Interviewer: The target is a TerB family tellurite resistance protein from Bacteroidales, possibly a single domain of it: MDALVKSQFLCLYCMVLADGIIDALEMEKLYKIGTEQYGLTQAEITSAVRDAGTSFIFPESLPDKIRLLMNLAEIALADNDIDPTEKALMRKYIIKMGFLESNADGISDFIFSAVQNHLTLEQVLNSISNN

The starting binder is a nanobody: EVQLVESGGGLVQAGGSLRLSCAASGSISDALIVGWYRQAPGKQRVVVASINFNGILAYSNSVKGRFTISRDNAKNTVYLQMNSLKPEDTAVYYCWLFYDPSSNYWGQGTQVTVSS

The predicted pose of the binder on its target:
Amino acid sequence: MDALVKSQFLCLYCMVLADGIIDALEMEKLYKIGTEQYGLTQAEITSAVRDAGTSFIFPESLPDKIRLLMNLAEIALADNDIDPTEKALMRKYIIKMGFLESNADGISDFIFSAVQNHLTLEQVLNSISNN
Amino acid sequence: EVQLVESGGGLVQAGGSLRLSCAASGSISDALIVGWYRQAPGKQRVVVASINFNGILAYSNSVKGRFTISRDNAKNTVYLQMNSLKPEDTAVYYCWLFYDPSSNYWGQGTQVTVSS
């Protein structure tokens, strides 16, 4: 498994762990994202979850950063409510991806709103490009 | 396929304690998640406690501080110690083992009834 793909997927798993309790719906979404967006098999996903000790590598391009953030928000919204721990973790990932700390809350709010309104990645990227 | 059998449920007065057991027919050491869910009458099944592969324990807010999940991999058994029970804890309690989406298993449940 590519180290970048594994690292991004483990960020999603950390979002599943963010409030501590592990819900079957969150695990279902994690596997769906891994297979559909990252091209992983169930066995690769299971192996990555078991190997939680890897360091994180973040995407370099803006589209890939936004895609990861949208996938993180989708997992956090699996129970229709955003836990404060999940929001704090989202903020940390935004900063680690190289966005300005002063923009982190605004980016977070924008991404959560976009996912709640079912916007596509293209629609989100077009909004950012025109602003 | 793994078979799960819960036991230890029953009728208990408020403030009392129960210890639930979940015996698995196979190894639980490879499960990504072991957990306990409960389903109150007329409600959806909800998670109350879990252990992930790395041993991190987690609890719902409604049971935190009162319930303790544990496991014994040598005996292939998961436990739920329930203390300071309340009438709101009345439910059927289910053991859950998750290996992957195609290999996750539920027990048939054990009734816990807490009288006021």
């Amino acid at each position: 498994m590519d180290a970048l793909v594994k690292s991004q997927f483990l960020c999603l798993y950390c979002m599943v762990l963010a409030d501590g309790i592990i819900d079957a719906l969150e695990m279902e979404k994690l596997y769906k994202i891994g297979t559909e967006q990252y091209g992983l098999t169930q066995a690769e996903i299971t192996s990555a979850v078991r190997d939680a000790g890897t360091s994180f590598i973040f995407p370099e391009s803006l589209p890939d950063k936004i895609r990861l953030l949208m996938n993180l928000a989708e997992i956090a919204l699996a129970d229709n409510d955003i836990d404060p721990t999940e929001k704090a973790l989202m903020r940390k990932y935004i900063i680690k991806m190289g966005f300005l700390e002063s923009n982190a809350d605004g980016i977070s709010d924008f991404i959560f709103s976009a996912v709640q309104n079912h916007l596509t990645l293209e629609q989100v990227l077009n909004s950012i490009s025109n602003n | 396929e793994v078979q799960l059998v819960e036991s230890g449920g029953g009728l208990v007065q408020a403030g009392g304690s129960l210890r639930l057991s979940c015996a698995a027919s196979g190894s639980i050491s490879d499960a990504l998640i072991v957990g306990w869910y409960r389903q109150a009458p007329g409600k959806q099944r909800v998670v109350v406690a879990s252990i992930n592969f790395n041993g991190i324990l987690a609890y719902s807010n409604s049971v935190k501080g009162r319930f303790t999940i544990s496991r014994d991999n040598a005996k292939n058994t998961v436990y739920l110690q329930m203390n300071s029970l309340k009438p709101e804890d009345t439910a059927v309690y289910y053991c859950w083992l998750f290996y992957d989406p195609s290999s996750n298993y539920w027990g048939q449940g054990t009734q816990v009834t807490v009288s006021s």

Where do they meet?

Designer: The nanobody's CDR loops and framework cover a mostly helical surface and a loop running from target Gly20 to Asp23. Numbering is sequential along each chain, without an antibody scheme. All structures, and all verdicts on binding, are computed rather than measured.

Interviewer: The starting design is our running best. What does D30Q do in CDR1?

Designer: Binder Asp30 makes a backbone hydrogen bond to target Arg50. With glutamine, computed binding holds steady. The bond survives, plausibly because it depends little on the side chain.

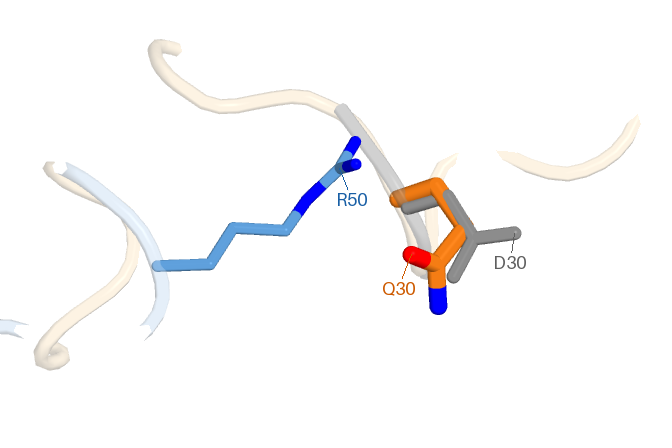
D30Q beside target Arg50, with the old side chain gray, the new one orange and target residues blue. Dashes in these pictures mark polar contacts in a single prediction; the text goes by what most predictions agree on, which may be fewer bonds.

Interviewer: And S102D, in CDR3?

Designer: Binder Ser102 hydrogen-bonds to target Gln42. The mutant ranks about level with the running best. Its pose is uncertain, so whether aspartate keeps that bond is unknown.

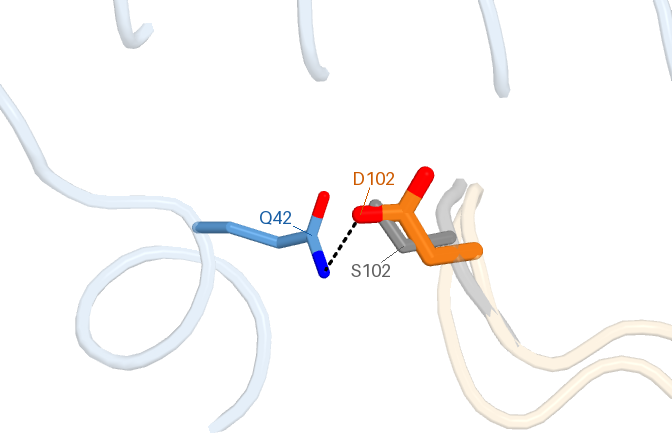
S102D with target Gln42.

Interviewer: What about its neighbor, with P101A?

Designer: Binder Pro101 rests against target Tyr31 and Gln42. The predicted effect is neutral. Alanine can't be placed reliably, but the proline ring seems dispensable.

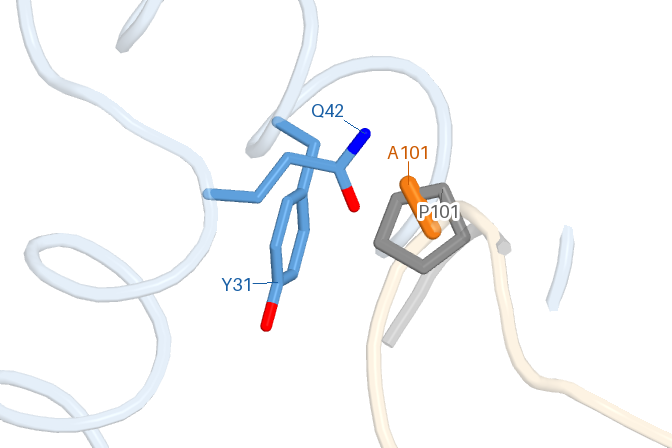
P101A with target Tyr31 and Gln42.

Interviewer: Suppose A58P and F98M come together.

Designer: Ala58 in CDR2 lies against target Gly20 and Ile21, and Phe98 in CDR3 against target Met27 and Tyr31. This mutant ranks lower, and has no dependable pose. Proline might distort the backbone, or methionine might pack less well than a flat ring; the pair can't separate these possibilities.

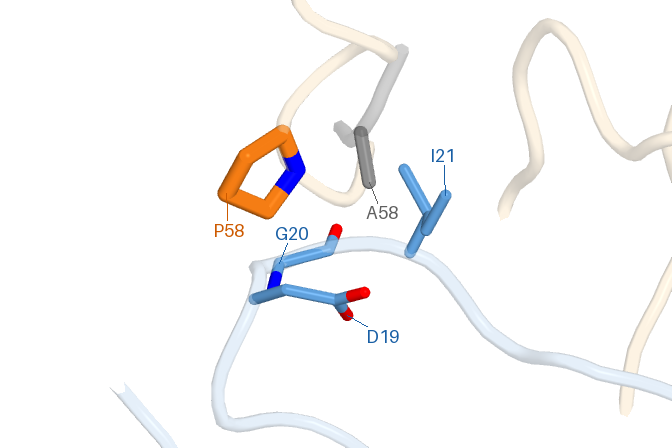
A58P with target Asp19, Gly20 and Ile21.

Interviewer: How does P101V fare?

Designer: It replaces the proline touching target Tyr31 and Gln42. Predicted affinity is essentially unchanged. The geometry is unresolved, though alanine and valine together suggest that small nonpolar residues fit here.

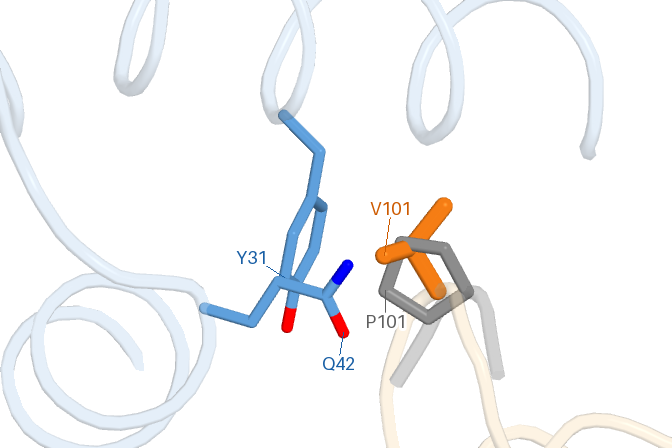
P101V with target Tyr31 and Gln42.

Interviewer: What happens with Y59E in CDR2?

Designer: Binder Tyr59 only grazes target Ile21. Computed binding stays about the same. Glutamate grazes it too, while binder Asp100 loses contact with target Tyr31. Position 59 probably contributes little directly.

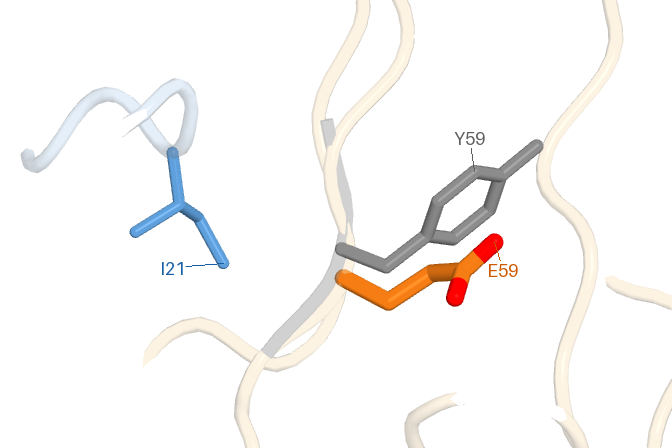
Y59E with target Ile21.

Interviewer: And Y59N combined with S102Y?

Designer: Binder Tyr59 skims target Ile21, and binder Ser102 bonds to target Gln42. The predicted effect is negative. Tyrosine may be too bulky at 102, but with two changes and no trustworthy pose, that is conjecture.

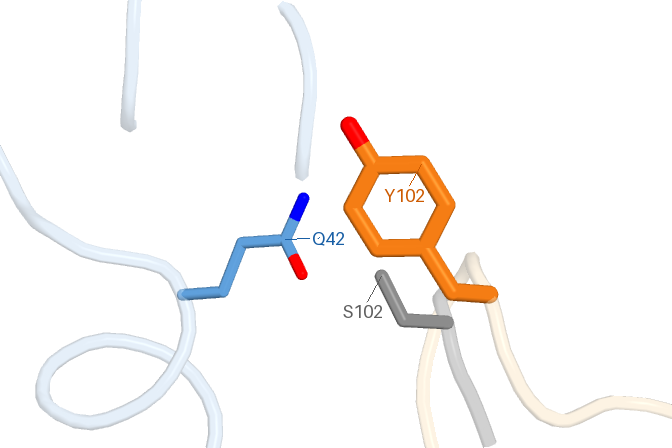
S102Y with target Gln42.

Interviewer: What does F98Y do alone?

Designer: It adds a hydroxyl to the binder ring that meets target Met27 and Tyr31. The ranking hardly moves. Keeping an aromatic ring may be enough, although its placement is unclear.

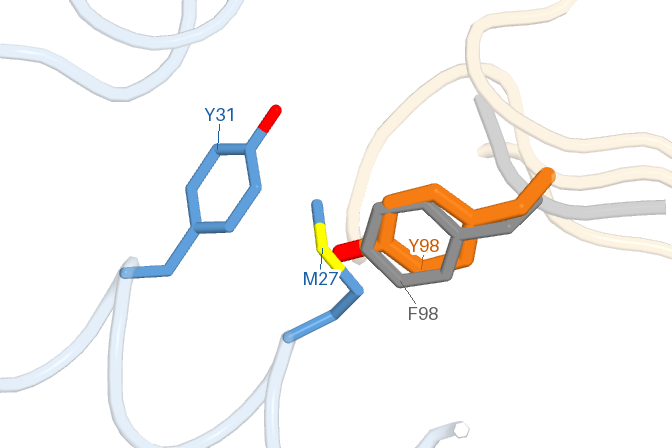
F98Y with target Met27 and Tyr31.

Interviewer: How about S50V in CDR2?

Designer: Binder Ser50 lightly brushes target Gly20, Ile21 and Ile22. Computed binding goes down. No reliable structure shows why, but a branched, nonpolar side chain may fit poorly so near the target loop.

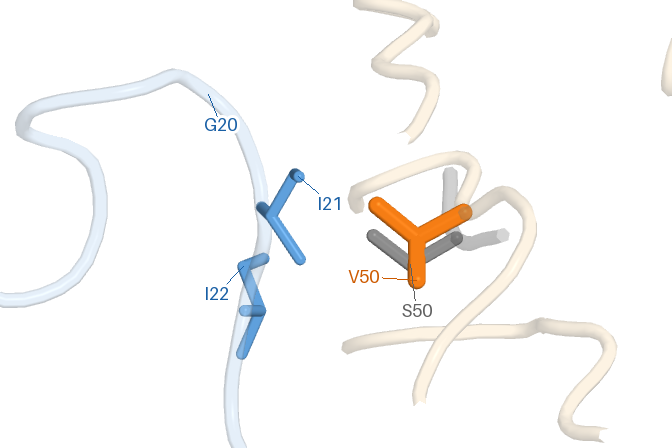
S50V with target Gly20, Ile21 and Ile22.

Interviewer: Take A58N with F98V.

Designer: Binder Ala58 contacts target Gly20 and Ile21, while binder Phe98 contacts target Met27 and Tyr31. The pair is expected to reduce affinity, and its pose is doubtful. As in the earlier pair, position 58 grows while 98 loses its ring, so either could be responsible.

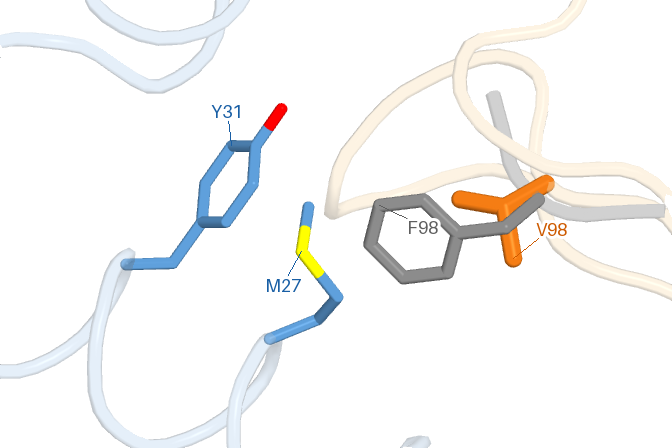
F98V laid onto the earlier design's pose, with target Met27 and Tyr31.

Interviewer: What about N104Q in CDR3?

Designer: Binder Asn104 has no consistent contact with the target. The mutant ranks higher and becomes the running best. Gln104 hydrogen-bonds to target Glu28, probably because its extra methylene brings the amide within reach of the carboxylate.

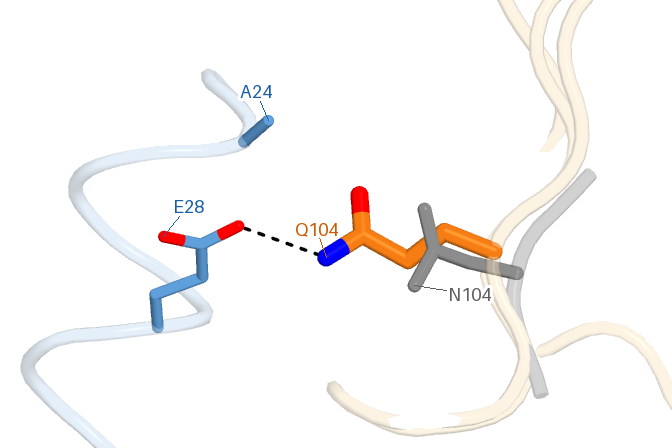
N104Q with target Ala24 and Glu28.

Interviewer: On that background, what do Y59R and D100S do?

Designer: Binder Tyr59 is marginal against target Ile21, whereas Asp100 in CDR3 packs against target Tyr31. Computed binding goes down. Arg59 remains marginal, and Ser100 only brushes target Tyr31 and Gln42, although binder Asn52 gains a hydrogen bond to target Tyr13. Thinner packing might matter, but the Y59E mutant loses that Tyr31 contact without penalty, so the contacts don't settle it.

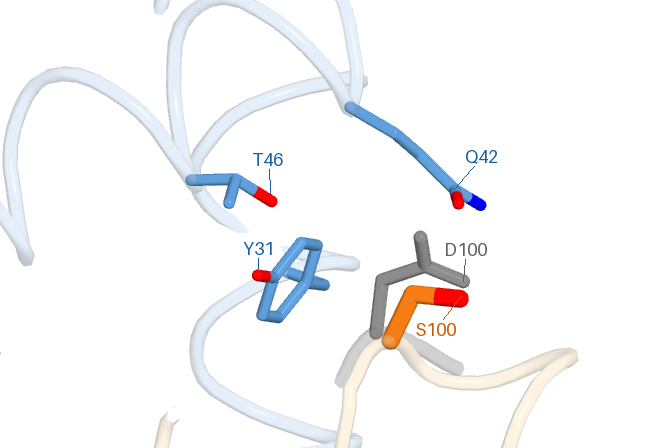
D100S with target Tyr31, Gln42 and Thr46.

Interviewer: And A31P together with N52D?

Designer: Ala31 in CDR1 makes no lasting target contact, and Asn52 in CDR2 leans on target Leu17. The predicted effect is positive, and both changes join the running best. Binder Asp52 hydrogen-bonds to target Tyr13, while binder Pro31 just reaches target Arg50. Binder Ser50 gains a hydrogen bond to the backbone of target Ile22, and binder Phe53 adds packing with target Tyr13 and Val49. Binder Leu32 loses target Thr46. A carboxylate is a good acceptor for a tyrosine hydroxyl, and proline may steady CDR1, but neither change can claim the credit alone.

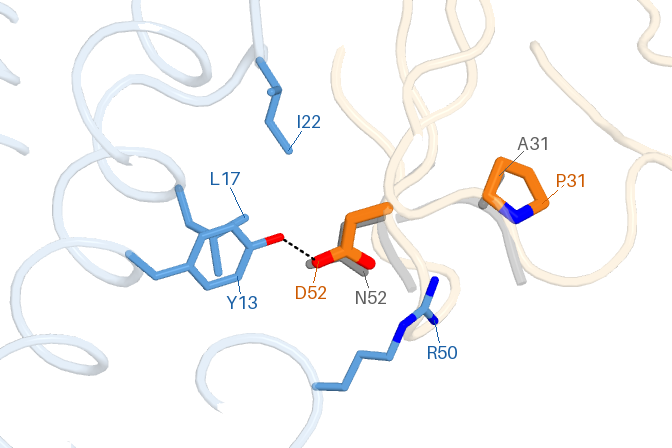
N52D and A31P with target Tyr13, Leu17, Ile22 and Arg50.

Interviewer: What comes of D30R with P101M?

Designer: In the running best, binder Asp30 has a salt bridge to target Arg50 as well as the backbone bond. Binder Pro101 sits against target Tyr31 and Gln42. The mutant ranks far lower, with no credible pose. Arginine could turn attraction into repulsion, which neutral glutamine would not do. Methionine could also be too long for a spot that accepts alanine and valine.

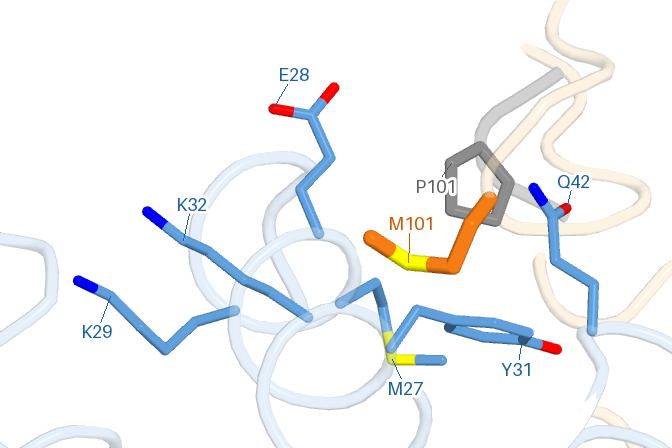
P101M laid onto the earlier design's pose, with target Met27, Glu28, Lys29, Tyr31, Lys32 and Gln42.

Interviewer: What does A58G do?

Designer: It removes the binder methyl group lying against target Gly20 and Ile21. This is expected to enhance affinity greatly, and it enters the running best. Gly58 scarcely touches those residues, but binder Ser50 now packs against target Ile22, and binder Pro101 against target Glu28. Less bulk, or a freer backbone, may let the nanobody settle more closely. That fits the lower ranking of the proline and asparagine mutants, though both also carry a change at 98.

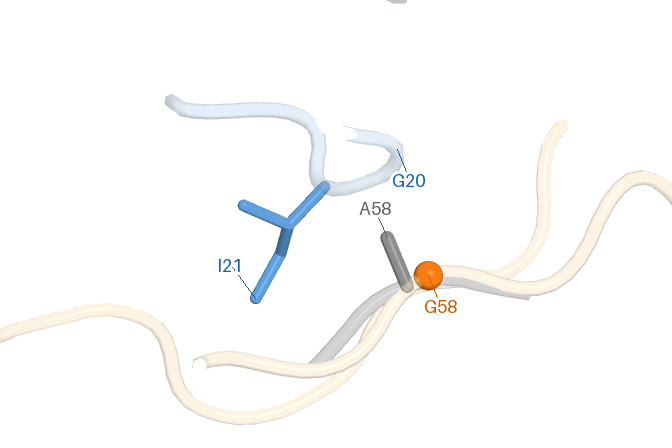
A58G with target Gly20 and Ile21.

Interviewer: And S50L?

Designer: Binder Ser50 now both packs against target Ile22 and hydrogen-bonds to its backbone. Computed binding goes down sharply. Leucine keeps the packing but loses the bond. Binder Val47 loses contact with target Asp23, and binder Ile56 with target Leu17, though binder Asp52 gains packing with target Tyr13. Like valine, leucine is larger than serine and lacks its hydroxyl, which suggests this spot needs something small and polar.

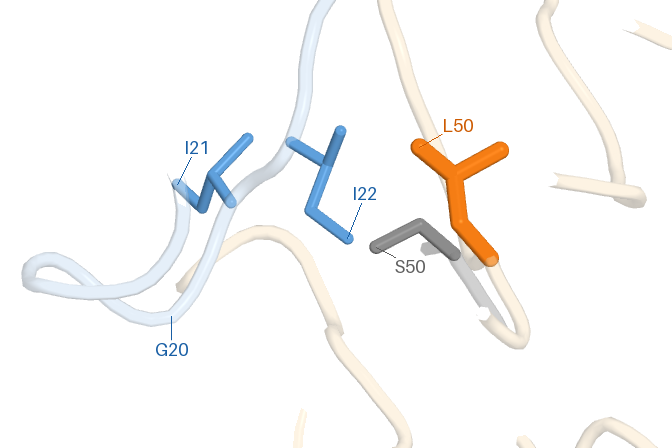
S50L with target Gly20, Ile21 and Ile22.

Interviewer: Which design comes out best overall?

Designer: The one carrying A31P, N52D, A58G and N104Q. It ranks far higher than the start, and its interface is predicted with confidence: EVQLVESGGGLVQAGGSLRLSCAASGSISDPLIVGWYRQAPGKQRVVVASIDFNGILGYSNSVKGRFTISRDNAKNTVYLQMNSLKPEDTAVYYCWLFYDPSSQYWGQGTQVTVSS

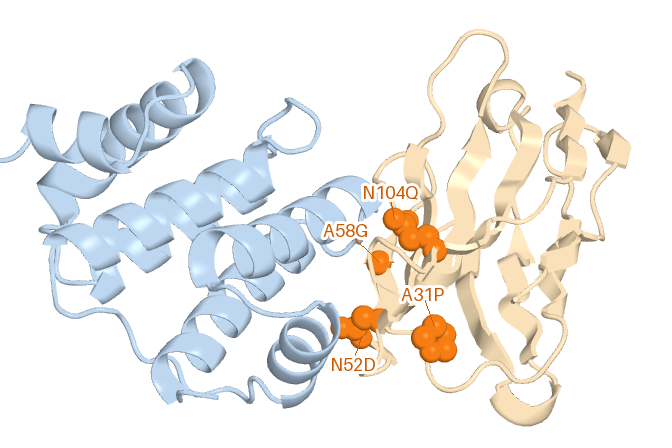
The whole final complex, with the target pale blue, the binder pale orange and side chains that differ from the start as orange spheres.

Interviewer: So what does this target want from a binder?

Designer: Near the target loop, the predictions favor small residues: glycine at binder position 58, and serine at 50 to bond with the backbone of target Ile22. They favor well-placed polar partners too, with binder Gln104 reaching target Glu28, Ser102 meeting Gln42, and Asp52 meeting Tyr13, though Asp52 is only seen alongside Pro31.

The modelled packing relies on nonpolar side chains. Binder Leu32 and Phe53 cover target Val49 and Arg50, while binder Ile33 meets Ile22 and Met27. Binder Val47 lies on Ile21, Ile56 on Leu17, and Trp96 on Ala24, whose backbone also bonds to binder Tyr37. Apart from position 98, where either phenylalanine or tyrosine serves against target Met27 and Tyr31, the aromatic and larger aliphatic packing residues go unvaried. Binder position 101 accepts proline, alanine or valine, and position 30 aspartate or glutamine.

The clearest thing the predictions disfavor is a larger nonpolar side chain at binder position 50. More tentatively, since the evidence comes from paired changes, they argue against extra bulk at 58, 101 or 102, losing the ring at 98, and a positive charge at 30 facing target Arg50.